The target was phosphohistidine phosphatase from Gammaproteobacteria.

Target sequence: MKTVLFARHAKSNWGQEGISDFERPLNSQGEVDAPAMASYLEQCGYVIHQILSSDAARAMATATEYKNHLTPQIDILTEHSLYLASHLDIADVVKNISAKNSTVMIVGHNPGMSEIVDYYVDGSVDDMPTCSVAIVQFDVSNWKDVKVASGDLLAFEYPKKLI

Starting nanobody, numbered sequentially along the chain: QVQLVESGGGLVQAGGSLRLSCAASGINFDDSLMAWYRQDPGKQRALVARIAWDGTSKYDDSVKGRFTISRDNAKNTVHLQMNSLKPEDTAVYYCNAFPEDYPGGYWGQGTQVTVSS

Structure prediction before any mutation:
């Protein structure tokens, strides 16, 4: 069994002068939502072997909250290919996950995150709001064997669901 | 109401150029990630190019160096300059808008690009 937690970064500020899209930080709501979601997943008892994240500031800030709550001793691996990624870019990242890591979180951006969940889960899956997590499990022994419509959606969590 | 209206498609010979345009209305354009996708018959839509509000762009490897995405935030338009066209570029091209404050996105009706040898 292989499991991915597909996570969309938390809410970000729009349009600050002198700040590029890559450098956009979380806004005040995102700074509340990210630790709340991380604490919730911690209470659920998820064991995460690795976090892969887009290297954009908003994705890293979100991933850092998950690291601090769930797996503080494991460094986040940055993957620039996840920045504004298509679902095909994300699928390539999934296929190259180290075989020793059976449960991995991937932190990225929409629409790519919503598209990859829809790609793996055969059926209608709602678009991912900011800071949401879709948990998808694959009945495979190797990451390279993960394929279209081969995933089971175990959970779909988002900040408004927690209140 | 959100509208994305594509234009600039057509028939062109290999090695030629086309410029696609998309006029957006009814969205916060400056807070939207804009993109061009294309769809071959019987296949899923695939990303061609994506552009953030600050002009940061990402391209599919098959079009790098040949296609240029650009946006005019004052006119709420996005463009795809397609140079050195190949028969493999033949597809329906879709404008896509993804506003930051909306969980989903919006699509245009598509414009046909046909590249003959």
């Amino acid at each position: 069994m292989k499991t991915v937690l597909f996570a969309r970064h938390a809410k970000s500020n729009w349009g600050q002068e002198g700040i590029s899209d890559f450098e956009r930080p979380l806004n005040s709501q995102g700074e509340v939502d990210a630790p709340a979601m991380a604490s919730y997943l911690e209470q659920c008892g998820y064991v995460i072997h690795q976090i892969l994240s887009s290297d954009a500031a908003r994705a890293m800030a979100t991933a850092t909250e998950y690291k601090n709550h769930l797996t503080p001793q494991i460094d986040i691996l940055t993957e620039h290919s996840l920045y504004l990624a298509s679902h095909l870019d994300i699928a390539d990242v999934v296929k190259n996950i180290s075989a020793k890591n059976s449960t991995v979180m991937i932190v990225g951006h929409n629409p790519g995150m919503s598209e990859i969940v829809d790609y793996y889960v055969d059926g209608s899956v709602d678009d991912m709001p900011t800071c949401s997590v879709a948990i998808v499990q694959f009945d495979v022994s190797n990451w390279k064997d993960v394929k279209v419509a081969s995933g089971d959606l175990l959970a779909f969590e988002y900040p408004k669901k927690l209140i | 109401q959100v509208q994305l209206v594509e234009s600039g498609g057509g028939l062109v010979q290999a090695g030629g150029s086309l410029r696609l345009s998309c006029a957006a209305s009814g969205i916060n354009f400056d807070d939207s990630l804009m993109a061009w996708y294309r769809q071959d018959p019987g296949k899923q839509r695939a990303l061609v190019a994506r552009i953030a509000w600050d002009g940061t762009s990402k391209y599919d490897d098959s079009v790098k160096g040949r296609f240029t995405i650009s946006r005019d935030n004052a006119k709420n338009t996005v463009h795809l300059q397609m140079n050195s066209l190949k028969p493999e570029d033949t597809a329906v091209y879709y404008c896509n808008a993804f506003p930051e404050d909306y969980p989903g996105g919006y699509w245009g009706q598509g414009t046909q690009v046909t590249v003959s040898s």

Every structure and binding outcome described here was computed, not measured.

## Round 1: positions 50 and 100

We began with the starting nanobody as the template, and with glutamate in place of Arg50 and glycine in place of Glu100. Arg50, in CDR2, hydrogen-bonded to the target's Leu84 backbone and rested on its Pro111. Glu100, in CDR3, formed a salt bridge with target Arg24.

Predicted binding was sharply reduced, and no reliable pose emerged. Losing both polar anchors was a plausible cause.

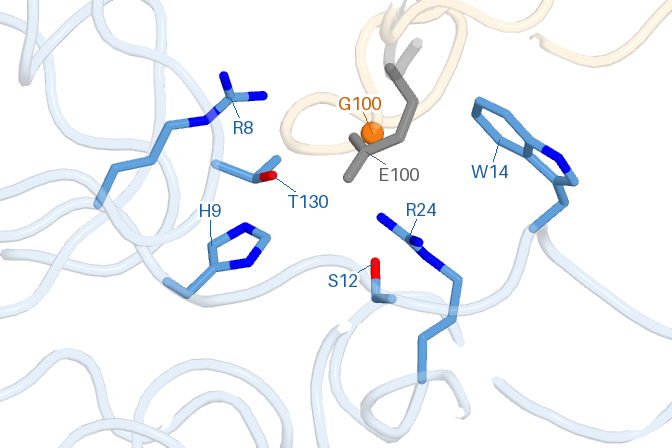
Glycine in place of Glu100 near target Arg8 and Arg24, with the old residue gray, the new one orange and the target's residues blue. In every panel, a dashed line is a polar contact in that particular model; the text follows the consensus of the predictions, so the two can differ.

## Round 2: positions 28 and 101

Next came glycine in place of Asn28 in CDR1 and glutamine in place of Asp101 in CDR3. Asn28 had no lasting contact, and Asp101 only grazed target Lys11.

Predicted binding improved, and this became the template. Gly28 stayed off the interface and Gln101 brushed target Trp14, while the binder's Tyr102 gained a backbone hydrogen bond to target Arg8. The benefit may therefore have been indirect.

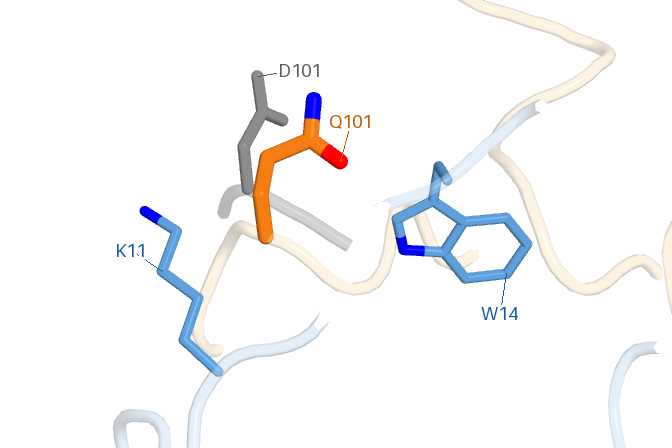
Glutamine in place of Asp101, with target Lys11 and Trp14.

## Round 3: positions 98 and 103

CDR3 received methionine in place of Phe98 and leucine in place of Pro103. Phe98 lay against target Arg8, Asn110 and Pro111. Pro103 sat on target Asp127 and Pro129, its backbone hydrogen-bonded to Asn110.

The pair was predicted to be very harmful. Met98 lost target Arg8, Leu103 kept only target Pro129, and the binder's Leu47 and Tyr102 lost contacts too. Flexible chains probably supported the loop less well than the rings had.

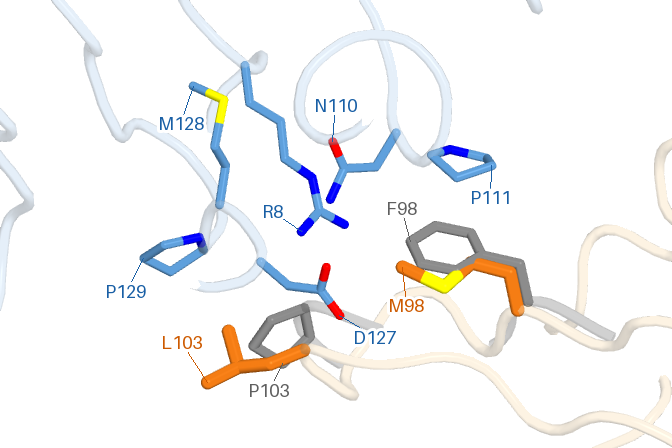
Methionine in place of Phe98 and leucine in place of Pro103, with target Arg8, Pro111 and Pro129.

## Round 4: positions 54 and 103

Leucine in place of Pro103 returned, alongside asparagine in place of Asp54. That CDR2 aspartate touched target Asp21 and hydrogen-bonded to its backbone.

Predicted binding was greatly reduced. Without a dependable pose, the contacts offered no explanation, though the recurring leucine was a suspect.

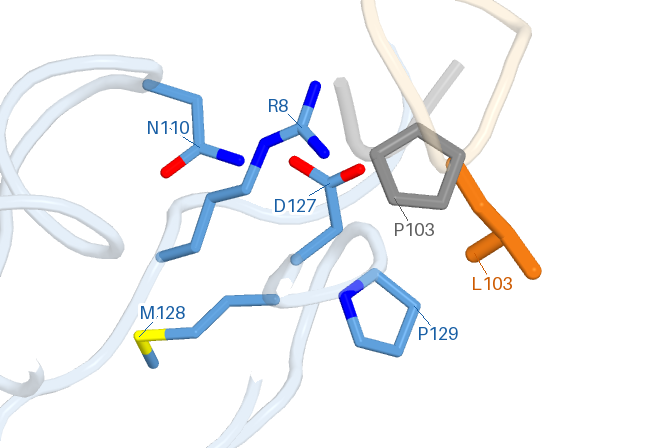
Leucine in place of Pro103, with target Asp127 and Pro129.

## Round 5: positions 31 and 103

Now we had valine in place of Pro103, plus serine in place of Asp31, a CDR1 residue lying against target Trp14.

Predicted binding was essentially unchanged, so the template stayed. Ser31 still met target Trp14, and Val103 kept target Asp127 and Pro129 but not the bond to Asn110. A new hydrogen bond from binder Trp53 to target Asp21 may have compensated.

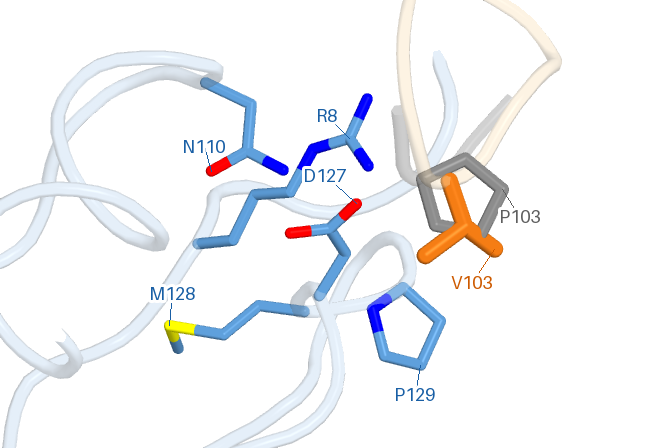
Valine in place of Pro103, with target Asn110, Asp127 and Pro129.

## Round 6: positions 98 and 100

Methionine in place of Phe98 was paired with tyrosine in place of Glu100. In this template, the glutamate formed salt bridges with target Arg24 and Arg58 and hydrogen bonds with target His9 and Arg8.

The edits were predicted to be harmful. Tyr100 kept its backbone bond to target Arg8 and leaned on Arg24, but the salt bridges and His9 bond vanished. Met98 again missed target Arg8. A neutral ring presumably suited this positive patch less than a carboxylate.

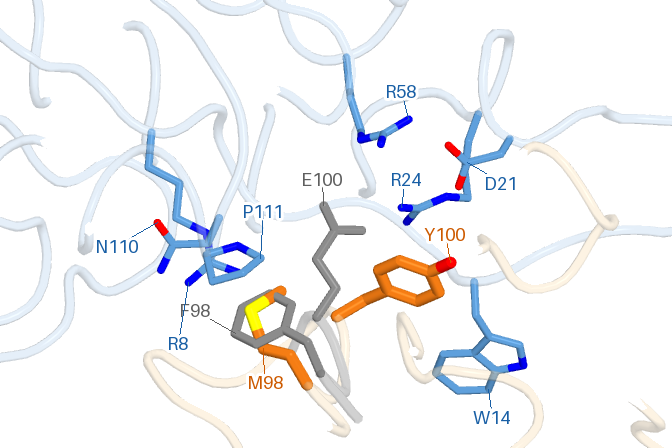
Tyrosine in place of Glu100 and methionine in place of Phe98, with target Arg8, Arg24 and Arg58.

## Round 7: positions 98 and 103

This round put leucine in place of Phe98 and isoleucine in place of Pro103, the two rings contacting target Asn110.

A large reduction in predicted binding followed. Leu98 no longer reached target Arg8, and Ile103 kept its packing without the hydrogen bond. Hydrophobicity alone was apparently insufficient.

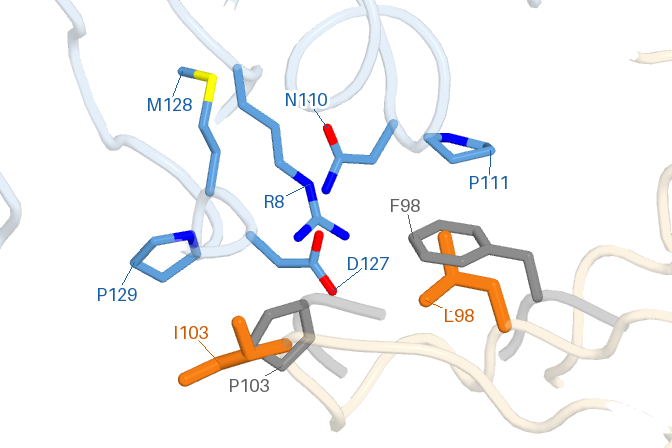
Leucine in place of Phe98 and isoleucine in place of Pro103, with target Arg8, Asn110 and Pro129.

## Round 8: positions 32 and 103

Here we had aspartate in place of Ser32, a CDR1 residue without a regular partner, and alanine in place of Pro103, over target Asp127 and Pro129.

Predicted binding was strongly reduced. Asp32 found no partner either, and Ala103 kept both neighbours but lost the bond to target Asn110. Valine had lost that bond harmlessly, so alanine's smaller size or the added charge may have mattered.

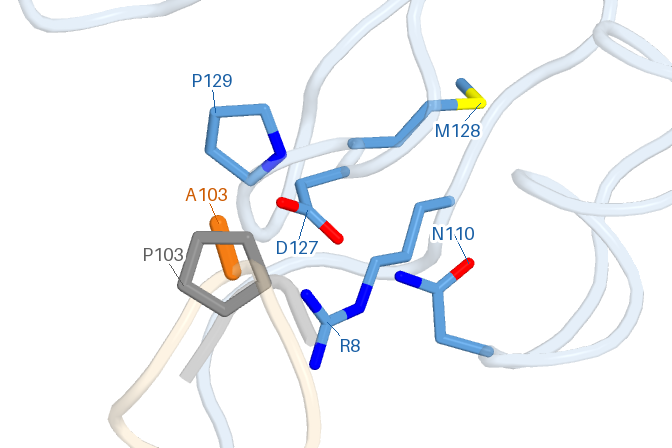
Alanine in place of Pro103, with target Asn110, Asp127 and Pro129.

## Round 9: positions 98 and 103

The rings on target Pro111 and Pro129 changed again, with isoleucine in place of Phe98 and glycine in place of Pro103.

This was predicted to be severely harmful, and the nanobody could not be placed with confidence. Glycine might have loosened a loop that had also lost aromatic support.

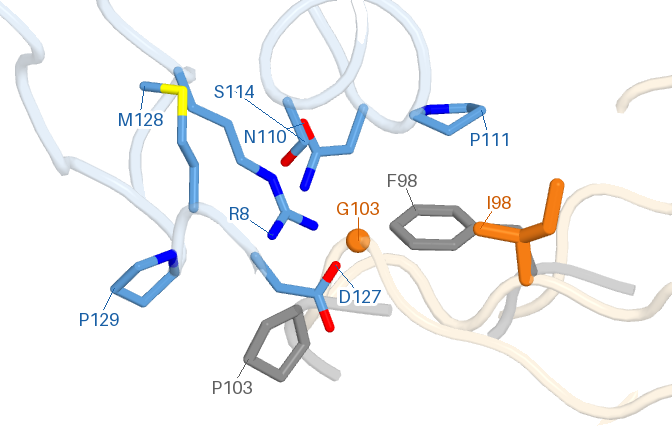
Isoleucine in place of Phe98 and glycine in place of Pro103, with target Pro111 and Pro129.

## Round 10: positions 50 and 101

Valine in place of Arg50 came with aspartate in place of Gln101, restoring the original residue there. The arginine had engaged target Leu84 and Pro111, while the glutamine skimmed target Trp14.

The pair was predicted to be helpful, and both edits entered the template. Val50 lightly touched target Leu84, and Asp101 grazed target Lys11 and Trp14. Binder Phe98 lost target Asn110, and binder Tyr102 lost its hydrogen bond, so the contacts did not explain the gain. Perhaps burying arginine's charge had been costly.

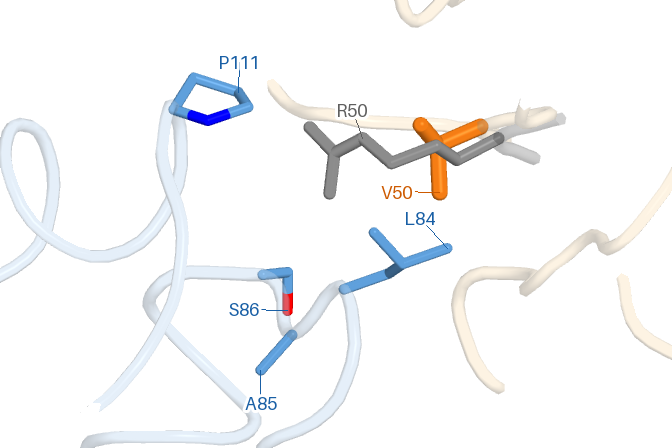
Valine in place of Arg50, with target Leu84 and Pro111.

## Round 11: positions 98 and 103

Valine then went in place of both Phe98, now resting on target Pro111 alone, and Pro103, still bonded to target Asn110.

Predicted binding was reduced. Val98 hardly reached the target, and Val103 lost the hydrogen bond. Since valine at 103 had been tolerated earlier, the missing phenyl ring was the likelier cause.

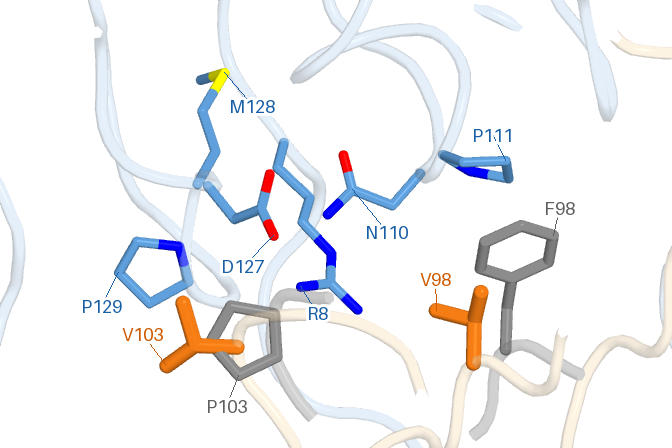
Valine in place of both Phe98 and Pro103, with target Asn110, Pro111 and Pro129.

## Round 12: positions 50 and 53

CDR2 took isoleucine in place of Val50 and tyrosine in place of Trp53. The valine just reached target Leu84, whereas the tryptophan spread across target Gly15, Ile19, Ser20 and Asp21.

Together they improved predicted binding and were carried forward. Ile50 settled against target Pro111, Tyr53 met target Trp14, and binder Glu100 gained a hydrogen bond to the target's Ser12 backbone. Longer hydrophobic reach, the aromatic pairing or both could have contributed.

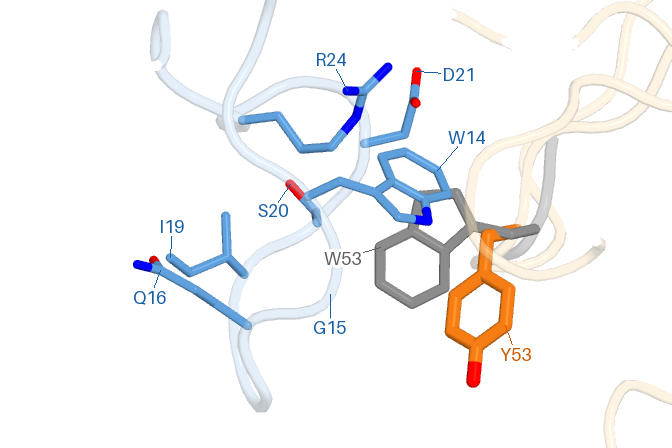
Tyrosine in place of Trp53, with target Trp14, Gly15 and Asp21.

## Round 13: positions 30 and 52

Proline in place of Asp30 accompanied tryptophan in place of Ala52. Asp30 held target Trp14 through packing and a backbone hydrogen bond, and Ala52 sat against target Asp21.

Predicted binding was much reduced, leaving no trustworthy pose. Tryptophan may have been too bulky, or proline may have distorted CDR1.

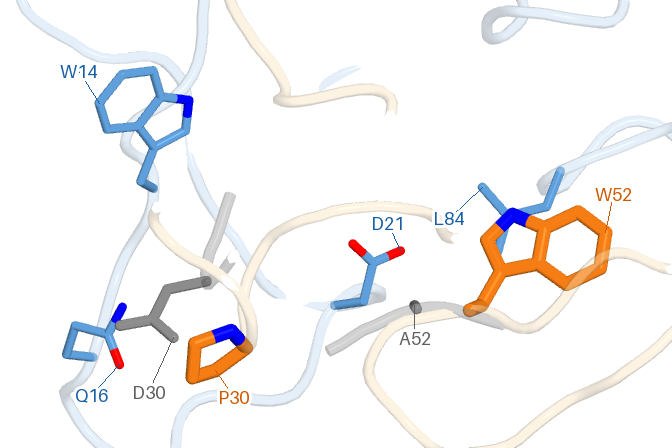
Proline in place of Asp30 and tryptophan in place of Ala52, with target Trp14 and Asp21.

## Round 14: positions 32 and 104

The edits were leucine in place of Ser32 and lysine in place of Gly104 in CDR3. The old residues made glancing contact with target Trp14 and Asp127, respectively.

They were predicted to be harmful. Leu32 made no stable contact, and Lys104 only brushed target Asp127, forming no salt bridge. Hydrogen bonds to target Ser12 and Asn110 disappeared, suggesting that CDR3 had shifted.

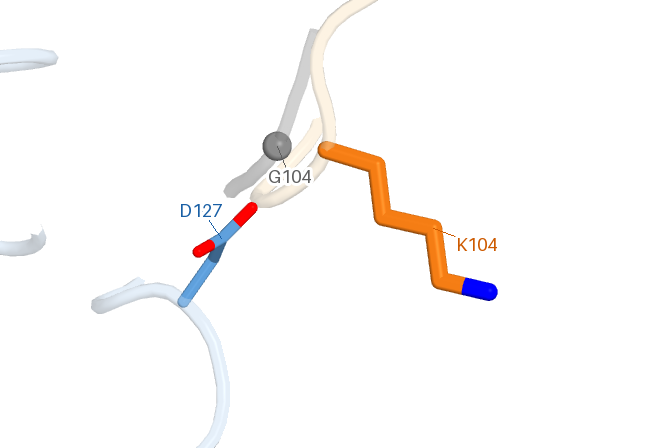
Lysine in place of Gly104, with target Asp127.

## Round 15: positions 30 and 104

Then came glutamate in place of Asp30, on target Trp14, and aspartate in place of Gly104, beside target Asp127.

Predicted binding was reduced, despite added CDR3 contacts with target Arg8 and Asn110. Glu30 let go of target Trp14, and Asp104 pressed against the like charge of target Asp127. Either could have been responsible.

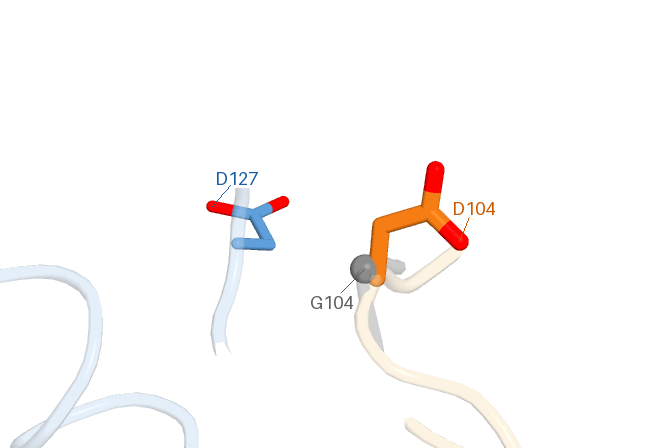
Aspartate in place of Gly104, with target Asp127.

## Round 16: positions 30 and 31

Both aspartates touching target Trp14 changed, with isoleucine in place of Asp30 and tryptophan in place of Asp31.

The pair was predicted to be harmless, but was not kept. Ile30 lost contact while Trp31 lay against target Trp14, so aromatic packing possibly offset the loss.

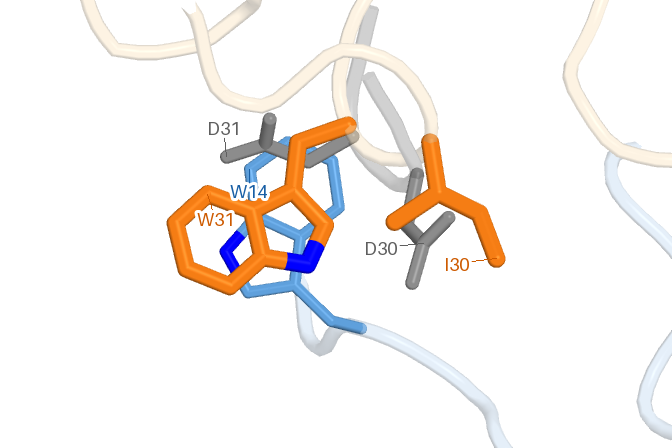
Isoleucine in place of Asp30 and tryptophan in place of Asp31, with target Trp14.

## Round 17: positions 58 and 104

Tyrosine in place of Lys58 came with glutamate in place of Gly104, next to target Asp127. The CDR2 lysine hydrogen-bonded to the target's Ser81 and Tyr83 backbones, touched its Leu84 and formed a salt bridge with its Asp89.

Predicted binding was heavily reduced. Tyr58 hydrogen-bonded to target Ser86 and Asp89 but gave up the salt bridge and backbone bonds, while Glu104 lay against target Asp127. Both edits probably worsened the charge match.

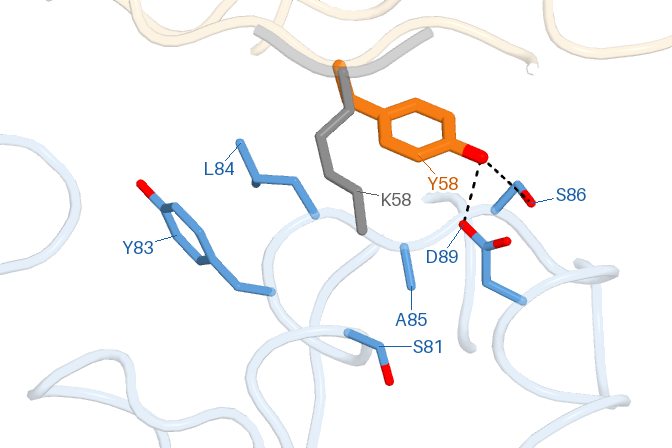
Tyrosine in place of Lys58, with target Ser81, Tyr83, Ser86 and Asp89.

## What the predictions favored

The best design came from round 12. It carried glycine in place of Asn28, isoleucine in place of Arg50 and tyrosine in place of Trp53, with a confidently modelled interface and predicted binding far improved over the start.

Final sequence: QVQLVESGGGLVQAGGSLRLSCAASGIGFDDSLMAWYRQDPGKQRALVAIIAYDGTSKYDDSVKGRFTISRDNAKNTVHLQMNSLKPEDTAVYYCNAFPEDYPGGYWGQGTQVTVSS

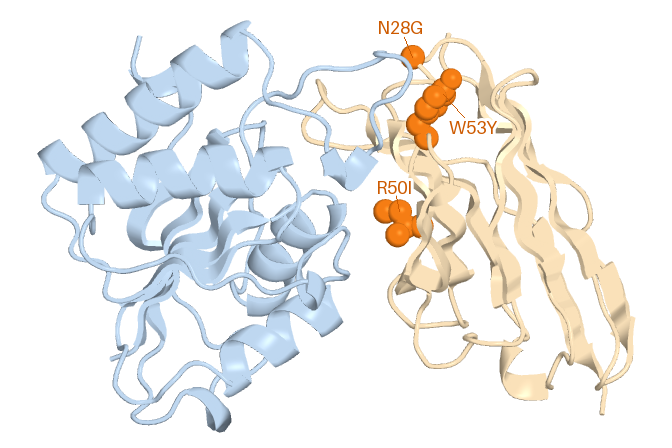
The final complex, with the target pale blue, the binder pale orange and side chains differing from the start as orange spheres.

The predictions favored two charged anchors on the binder: glutamate at 100 facing target Arg24, and lysine at 58 facing target Asp89. They also favored phenylalanine at 98 and isoleucine at 50 against target Pro111, tyrosine at 53 against target Trp14, and proline at 103 over target Pro129, where valine was the only substitute seen in a harmless pair. Position 31 accepted both small and large side chains.

Because edits came in pairs, these individual preferences remained inferences. With that caution, the predictions argued for keeping the ring at 98 and both anchor charges, and for avoiding bulk at 52 or a charged side chain in place of Gly104.